Biochemist: An aspartate sits among hydrophobic side chains on one helix of this target, the ParE-like toxin of a Sphingobacterium type II ParDE toxin-antitoxin system. Our binder is a nanobody, numbered sequentially.

Target: MAYTLKLLKRAEDELHHSCEWYDSQKRGLARQFLKELDLQFKFIVKNPELYQIQGQGNLRFSPLKKFPFVVIYWFDEGMKIIYVVSIFHTSREPII

Starting nanobody: EVQLVESGGGLVQAGGSLRLSCVASGITFSSFIRAWYRQPPGNERDWVATILAGGTIDADSVKGRFTVSRDNAKNTLYLQMNSLEPEDTATYYCWDGQHDIWGQGTLVTVSS

Predicted structure:
Amino acid sequence: MAYTLKLLKRAEDELHHSCEWYDSQKRGLARQFLKELDLQFKFIVKNPELYQIQGQGNLRFSPLKKFPFVVIYWFDEGMKIIYVVSIFHTSREPII
Amino acid sequence: EVQLVESGGGLVQAGGSLRLSCVASGITFSSFIRAWYRQPPGNERDWVATILAGGTIDADSVKGRFTVSRDNAKNTLYLQMNSLEPEDTATYYCWDGQHDIWGQGTLVTVSS
């Protein structure tokens, strides 16, 4: 049975802010971001164990290729559910 | 072959409501991300709202007024638009993240 993917509230909020930001910067940029995110979700669903655990709570980090974001998730093998806890911007605090 | 077909557009007075539909055909429904965009006359296409595997997000310009939903059994994405304003006048497009494809669009005209 294939895994079901669910976004938790924090990930939804982060995605909302990122889409608004990209839309304000350049037309089509939010769409490109969402397209890459969808492809990454499909890859995670096929291979949820591929990314090494790098955080507490069995969290795994799956970085996007063209955008500075990391999909942070964990999964329940028994329930076949992947929980996306954050879509995290890797350069949130620019070095001034 | 994957196709998206939007419907439900039309003329509506300010303050009114419309529900748009986007039927997907030729897809095994495996896309996690689908979205609504709109193109105001003479302008570029803007993001409106996105549906994900576990939730939805919407642009600040439509926050609290528009609701995106899906019916997976019918391969249909919906956009419920309430409290419509003349600034919402646009051609509305459905977008599928997996295939990066658009429907033909449905025109919504909001008169004052």
């Amino acid at each position: 049975m294939a895994y079901t993917l669910k976004l938790l509230k924090r990930a939804e909020d982060e995605l909302h802010h990122s889409c608004e930001w990209y839309d304000s910067q350049k037309r089509g940029l939010a769409r490109q971001f969402l397209k890459e995110l969808d492809l990454q979700f499909k890859f995670i669903v096929k291979n949820p164990e591929l990314y090494q655990i790098q955080g507490q709570g069995n969290l795994r980090f799956s970085p996007l290729k063209k955008f500075p974001f990391v999909v942070i998730y964990w999964f329940d093998e028994g329930m076949k559910i992947i929980y996306v806890v954050s879509i995290f911007h890797t350069s949130r605090e620019p070095i001034i | 072959e994957v196709q998206l077909v939007e419907s439900g557009g039309g003329l509506v007075q300010a303050g009114g409501s419309l529900r748009l539909s986007c039927v997907a055909s030729g897809i095994t429904f495996s896309s996690f991300i689908r979205a609504w965009y709109r193109q105001p006359p003479g302008n570029e296409r803007d993001w409106v709202a996105t549906i994900l595997a576990g939730g939805t997000i919407d642009a600040d310009s439509v926050k609290g007024r528009f609701t995106v939903s899906r019916d997976n059994a019918k391969n249909t994405l919906y956009l419920q638009m309430n409290s419509l304003e003349p600034e919402d006048t646009a051609t509305y497009y459905c977008w599928d993240g997996q295939h990066d494809i658009w429907g033909q669009g449905t025109l919504v005209t909001v008169s004052s």

How do they meet?

Structural biologist: The binder's CDR1 and CDR3 converge on that aspartate, target D38, while CDR2 lies against target L5, L7 and the helix carrying L15. Every structure and binding effect here is computed, not measured. Each mutant is compared with the parent, the best design so far.

Biochemist: In CDR1, S30 and S31 graze target K42 and D38. I33 packs against target L34, L37, D38 and F41, and its backbone hydrogen-bonds to D38. Does S30E/S31R/I33Y improve binding?

Structural biologist: No, predicted binding is worse, and no reliable pose emerges. Tyrosine may crowd the hydrophobic patch that isoleucine occupies, but the substitutions can't be separated.

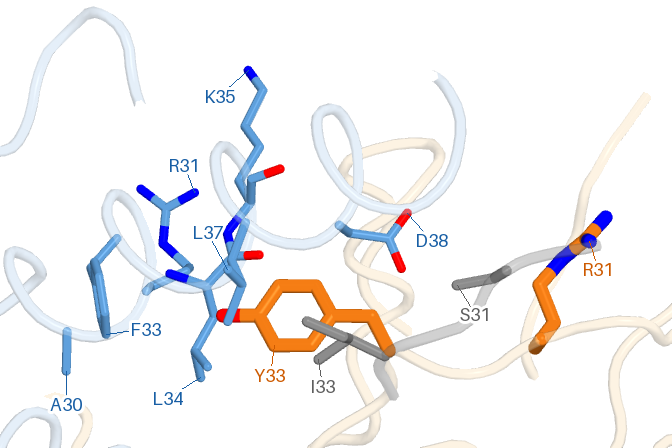
I33Y and S31R (old side chains gray, new orange) overlaid on the parent's pose near target L34, L37 and D38 (blue). These views use one predicted model apiece and draw its polar contacts as dashes; the text counts only contacts that most of the models share.

Biochemist: L52 in CDR2 rests on target L7 and L15. What does L52V do to the strength of the complex?

Structural biologist: It strengthens it greatly in the prediction, becoming the parent. Valine touches the same leucines, so the contacts don't explain the gain. Perhaps a shorter, beta-branched side chain fits more comfortably.

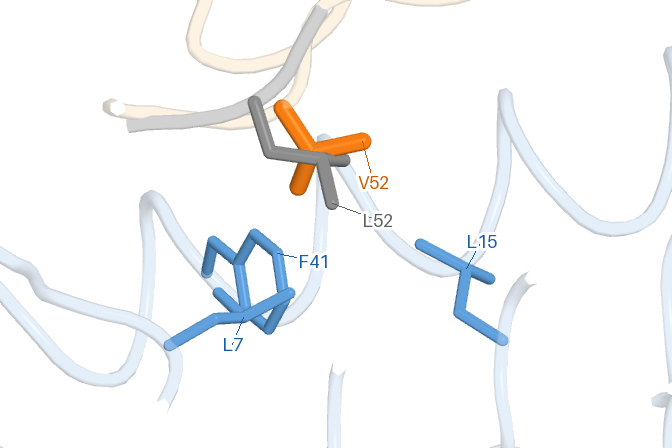
L52V with target L7, L15 and F41.

Biochemist: F32 covers target L5, F41, K42 and V45, and G55 skims E12. Q98, in CDR3, leans on target K42. Both F32 and Q98 make backbone hydrogen bonds to D38. How does F32L/G55S/Q98S compare?

Structural biologist: It is predicted to bind more tightly, and all three carry forward. The backbone bonds survive, and L32 keeps target F41 and K42. S55 packs on target L7 and hydrogen-bonds to E12, S98 hydrogen-bonds to D38 and K42, and V52 now reaches F41. Small hydroxyls plausibly suit these charged neighbours, though the credit is shared.

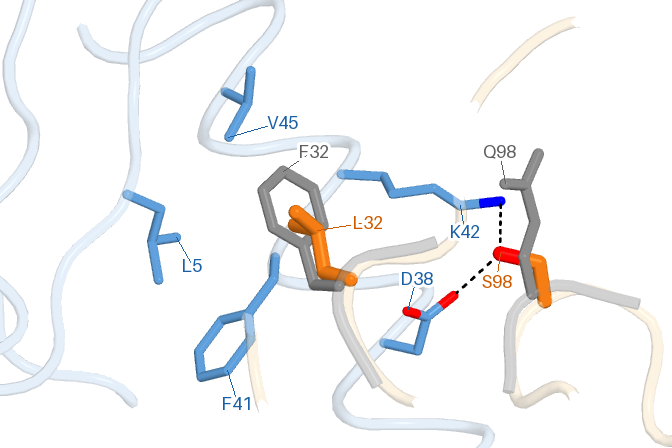
F32L and Q98S with target D38, F41 and K42.

Biochemist: S55 now holds target L7 and E12, while G97 barely reaches target K35 and D38. Does S55E/G97W hurt?

Structural biologist: Yes, badly, by prediction, with no dependable pose. Glutamate could repel target E12, and tryptophan may not fit against the helix.

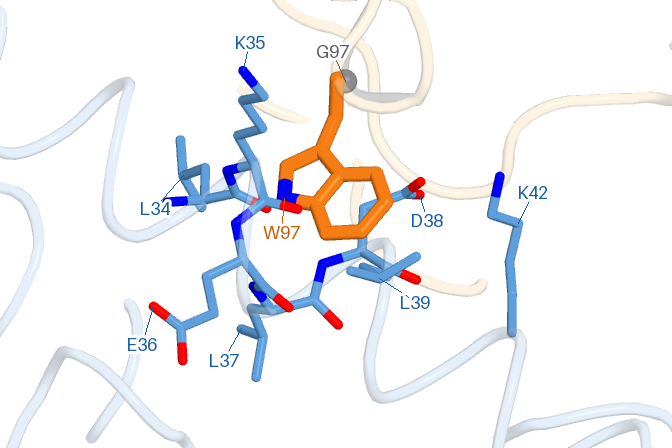
G97W overlaid on the parent's pose near target L34, K35 and D38.

Biochemist: I33 occupies its hydrophobic patch, A53 touches target L5, T56 has no steady partner, and G97 skirts the helix. Does I33K/A53Q/T56S/G97N bind more tightly?

Structural biologist: No, it is expected to bind far less tightly, and no convincing pose is found. Burying lysine among target L34, L37 and F41 is one likely cost.

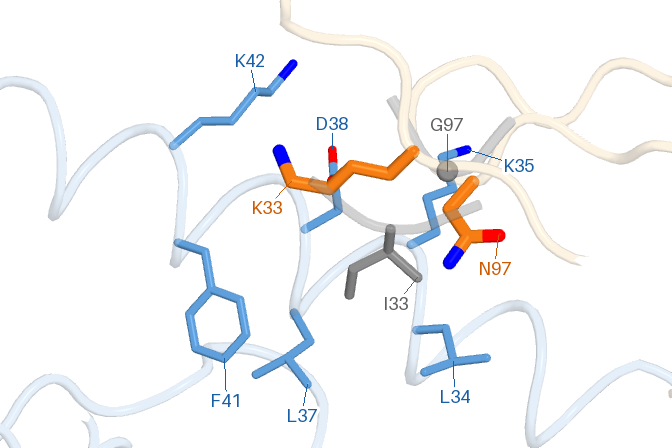
I33K and G97N overlaid on the parent's pose near target L34, D38 and F41.

Biochemist: Again A53, on target L5, and G97, just short of K35 and D38. Where does A53S/G97A stand?

Structural biologist: Ahead in predicted binding, so it becomes the parent. S53 hydrogen-bonds to the backbone of target L5, a strand residue, and A97 packs on D38. Either small addition may help by reaching a partner without crowding.

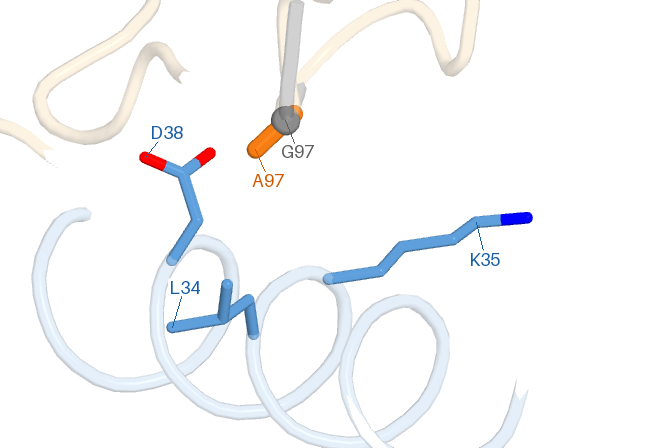
G97A with target L34, K35 and D38.

Biochemist: S31 brushes target D38, L32 bonds to it and packs on F41 and K42, and S55 bonds to E12. Is S31I/L32Y/S55L an improvement?

Structural biologist: No, modelled binding falls. I31 finds no steady partner. Y32 adds target V45 but loses the backbone bond to D38, and L55 packs without bonding to E12. Binder S30 gains a bond to D38, and V52 swaps F41 for L15. The extra bulk apparently doesn't repay the lost hydrogen bonds.

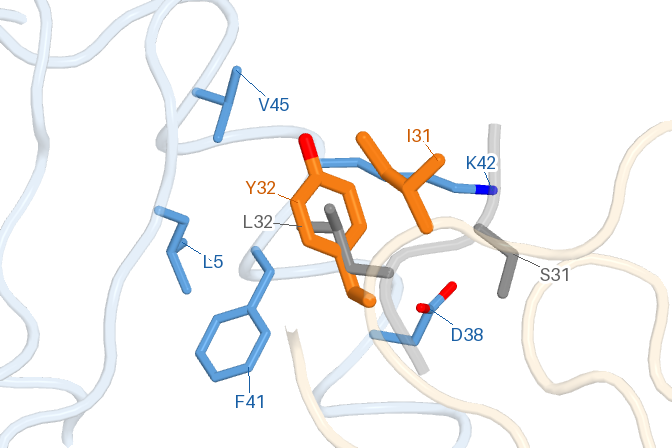
L32Y and S31I with target D38, F41, K42 and V45.

Biochemist: In CDR2, T50 touches target L34, and I57 lies on L15, H16 and C19. S31 is near target D38, and S98 links D38 and K42. What is the effect of S31N/T50F/I57Y/S98Y?

Structural biologist: The predicted complex weakens. N31 stays peripheral, F50 adds target L15 and C19, and Y57 trades C19 for E12. Y98 packs on K42 but loses serine's hydrogen bonds, and binder D60 loses its bond to target H16. The rings may be displacing useful polar contacts.

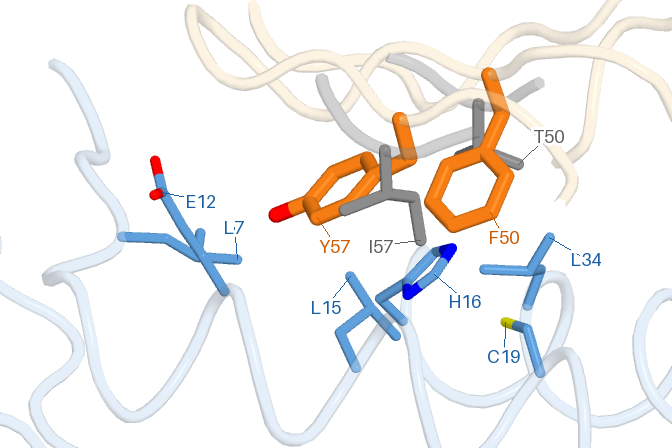
I57Y and T50F with target L15, H16, C19 and L34.

Biochemist: V52 sits on target L7 and F41, with S31 and S98 beside target D38 as before. How does S31R/V52Y/S98V bind relative to the parent?

Structural biologist: Much more weakly in the prediction, without a trustworthy pose. Tyrosine is probably too big where even leucine does worse than valine, and V98 has no hydroxyl to offer.

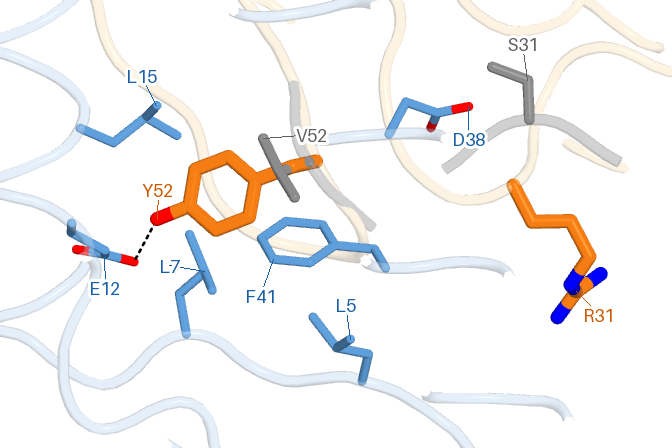
V52Y and S31R overlaid on the parent's pose near target L7, L15, D38 and F41.

Biochemist: T28 in CDR1 has no lasting target contact. Does T28P do harm?

Structural biologist: No, predicted binding is essentially unchanged, and the parent stays. Proline also stays clear of the target, which probably explains the tolerance. Binder I57 shifts from target C19 to E12.

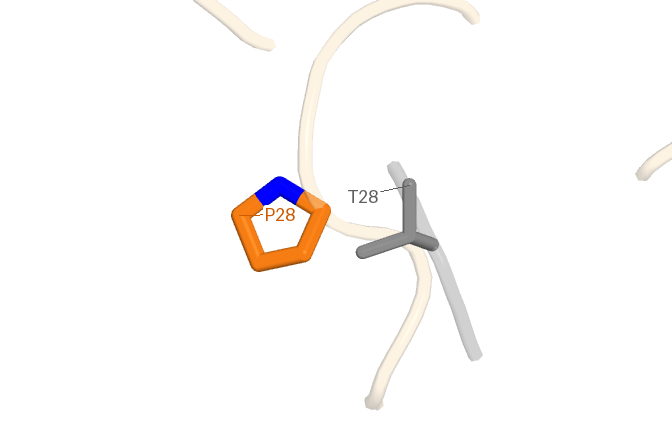
T28P, with no target residue close enough to draw.

Biochemist: S31 grazes target D38, S53 bonds to L5's backbone, and S55 bonds to E12. W95 in CDR3 spans target R31, L34 and K35. Is S31R/S53A/S55R/W95F tighter?

Structural biologist: No, it is computed to be far weaker. R55 does form a salt bridge with target E12 and a bond to L7's backbone. But the arginine at 31 has no steady partner, A53 loses its hydrogen bond, F95 loses target L34, and L32 loses its backbone bond to D38. Those losses seem to outweigh the new bonds.

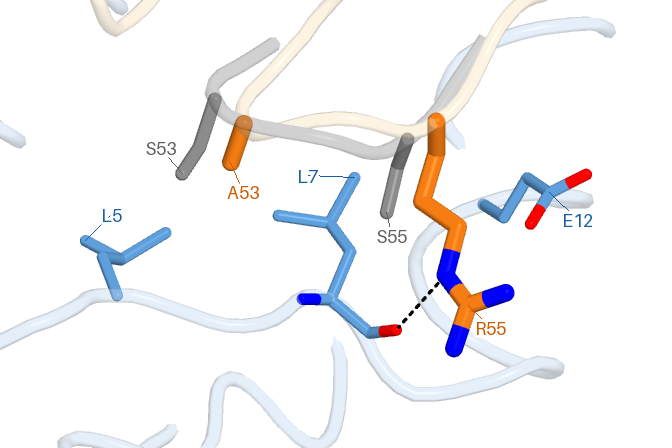
S55R and S53A with target L5, L7 and E12.

Biochemist: With V52 on target L7 and F41, and S98 bonded to D38 and K42, where does V52P/S98Y fall?

Structural biologist: Far behind, by prediction. P52 touches target L7 and L15, and Y98 packs on L39 and K42 without hydrogen bonds. S53 loses its bond to target L5 and S55 loses its packing, suggesting that proline distorts CDR2, though Y98 may also contribute.

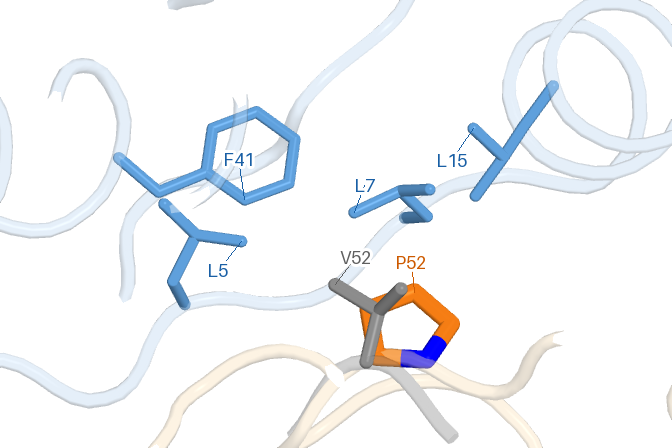
V52P with target L5, L7, L15 and F41.

Biochemist: H99 in CDR3 makes no steady contact. Does H99L help?

Structural biologist: No, modelled binding stays about the same, and the parent stands. Leucine doesn't engage the target either.

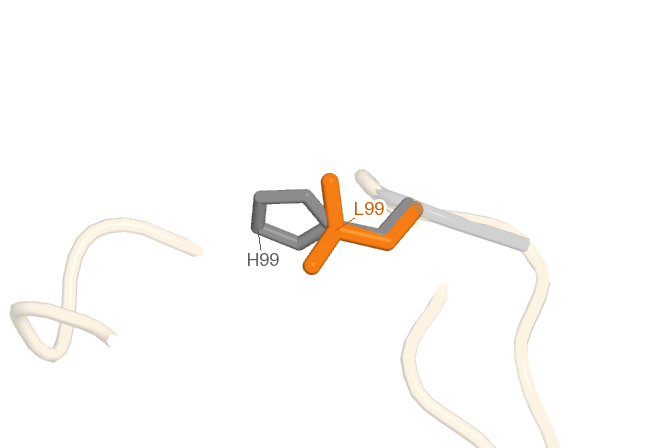
H99L, with no target residue near enough to show.

Biochemist: S30 skims target K42, L32 packs on F41 and K42, T50 on L34, and I57 on L15, H16 and C19. What does S30D/L32K/T50E/I57G do to the complex?

Structural biologist: It weakens it sharply in the prediction. D30 has no steady partner. K32 keeps leucine's contacts but puts a positive charge beside target K42. E50 leaves target L34 for L15 and a bond to H16, G57 hardly touches anything, and D60 loses its H16 bond. Lost hydrophobic packing and misplaced charge are plausible causes.

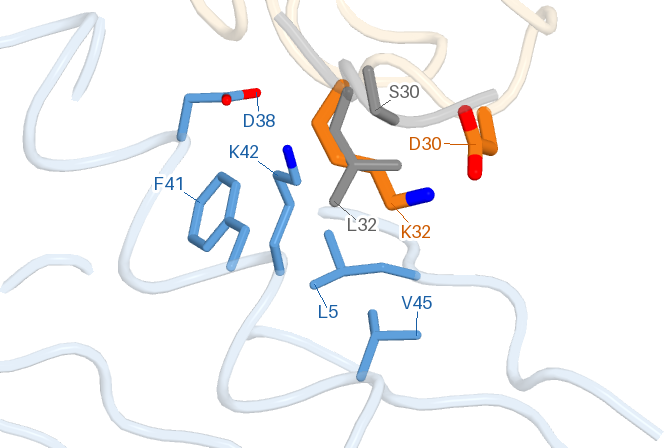
L32K and S30D with target D38, F41 and K42.

Biochemist: D100 in CDR3 forms salt bridges with target R31 and K35. L32, I57 and S98 keep the contacts described. How does L32V/I57T/S98D/D100S fare?

Structural biologist: Its expected binding is much weaker. V32 loses target K42, T57 loses C19, and S100 loses the salt bridges. D98 pairs with target K42 but also sits near D38. That likely repulsion suggests why neutral serine suits a spot between opposite charges.

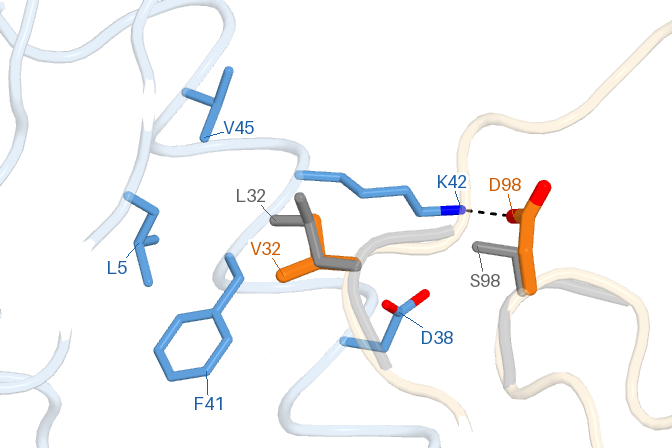
L32V and S98D with target D38, F41 and K42.

Biochemist: S30 lies near target K42, I33 on the hydrophobic patch, S53 on L5's backbone, and S98 between D38 and K42. Is S30N/I33K/S53L/S98K damaging?

Structural biologist: Yes, severely, according to the prediction, and no pose is reliable. Lysine at 33 is again a suspect, but L53 and K98 also remove hydrogen-bonding hydroxyls.

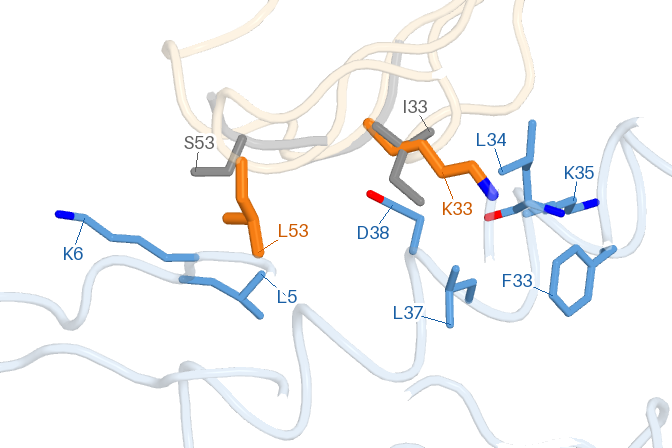
I33K and S53L overlaid on the parent's pose near target L5, L34, L37 and D38.

Biochemist: W95 covers target R31, L34 and K35, and D100 pairs with that arginine and lysine. Does W95Q/D100V tighten binding?

Structural biologist: No, predicted binding loosens. Q95 retains only target R31, and V100 barely reaches either basic residue. Framework residues Y37 and W47 gain contacts, but evidently too little to replace a broad ring and a complementary charge.

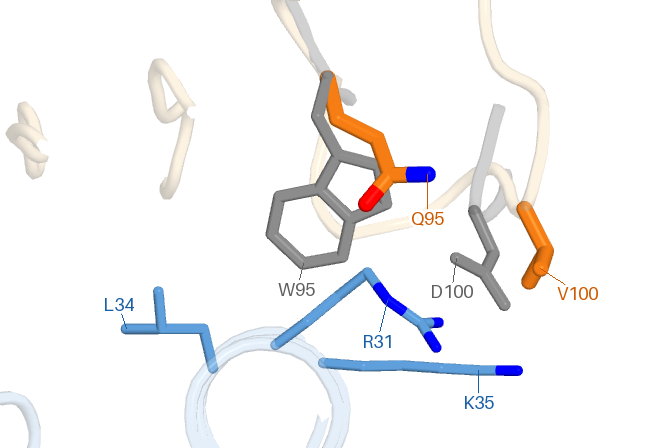
W95Q and D100V with target R31, L34 and K35.

Biochemist: F29 and H99 have no steady partners, S30 grazes target K42, and I57 lies on L15, H16 and C19. Where does F29S/S30D/I57V/H99L stand?

Structural biologist: Ahead of the parent in predicted binding, so all four are kept. D30 forms a salt bridge with target K42, V57 packs on E12, L15 and H16, and binder Y37 bonds to the backbone of target R31. S29 and L99 make no steady contact. The bridge may help, but it is absent when S30D accompanies L32K, so it seems to depend on context.

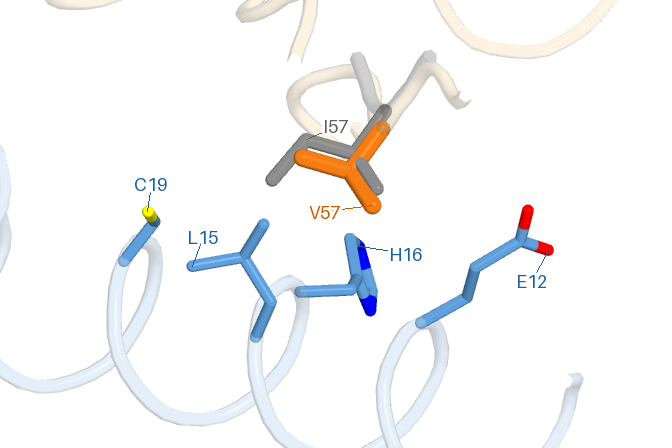
I57V with target E12, L15, H16 and C19.

Biochemist: Which design is best overall?

Structural biologist: That one, with a confidently modelled interface and far better predicted binding than the start. It carries F29S/S30D/F32L/L52V/A53S/G55S/I57V/G97A/Q98S/H99L.

Final nanobody: EVQLVESGGGLVQAGGSLRLSCVASGITSDSLIRAWYRQPPGNERDWVATIVSGSTVDADSVKGRFTVSRDNAKNTLYLQMNSLEPEDTATYYCWDASLDIWGQGTLVTVSS

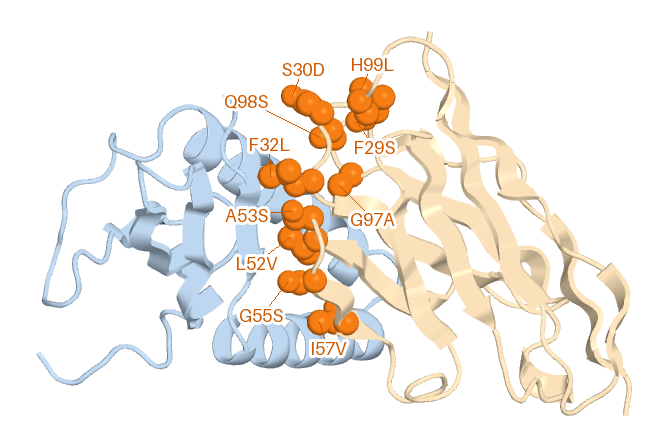
The whole final complex, target pale blue and binder pale orange, with side chains changed from the start as orange spheres.

Biochemist: So what does this target want?

Structural biologist: The predictions favor surrounding target D38 with backbone hydrogen bonds from binder positions 32, 33 and 98, plus small side chains: serine at 31 and 98, alanine at 97. The hydrophobic surface running from target L7 and L15 to L34 and F41 suits modest aliphatic residues: leucine at 32, isoleucine at 33, and valine at 57 and especially 52, where a lone substitution shows the benefit.

They also favor serines at 53 and 55 for the target's L5 backbone and E12, tryptophan at 95 across its R31, L34 and K35, and aspartates at 30 and 100 facing its basic residues. The binder's framework contributes too, through E44 on target R27, W47 on C19 and E20, and D60 on H16. Binder positions 28 and 99 look tolerant.

They disfavor aromatics at 33, 52, 97 and 98, lysine at 32 or 33, proline at 52, and acids at 55 or 98, beside the target's own acids. Those warnings come from combined substitutions, so each is an inference.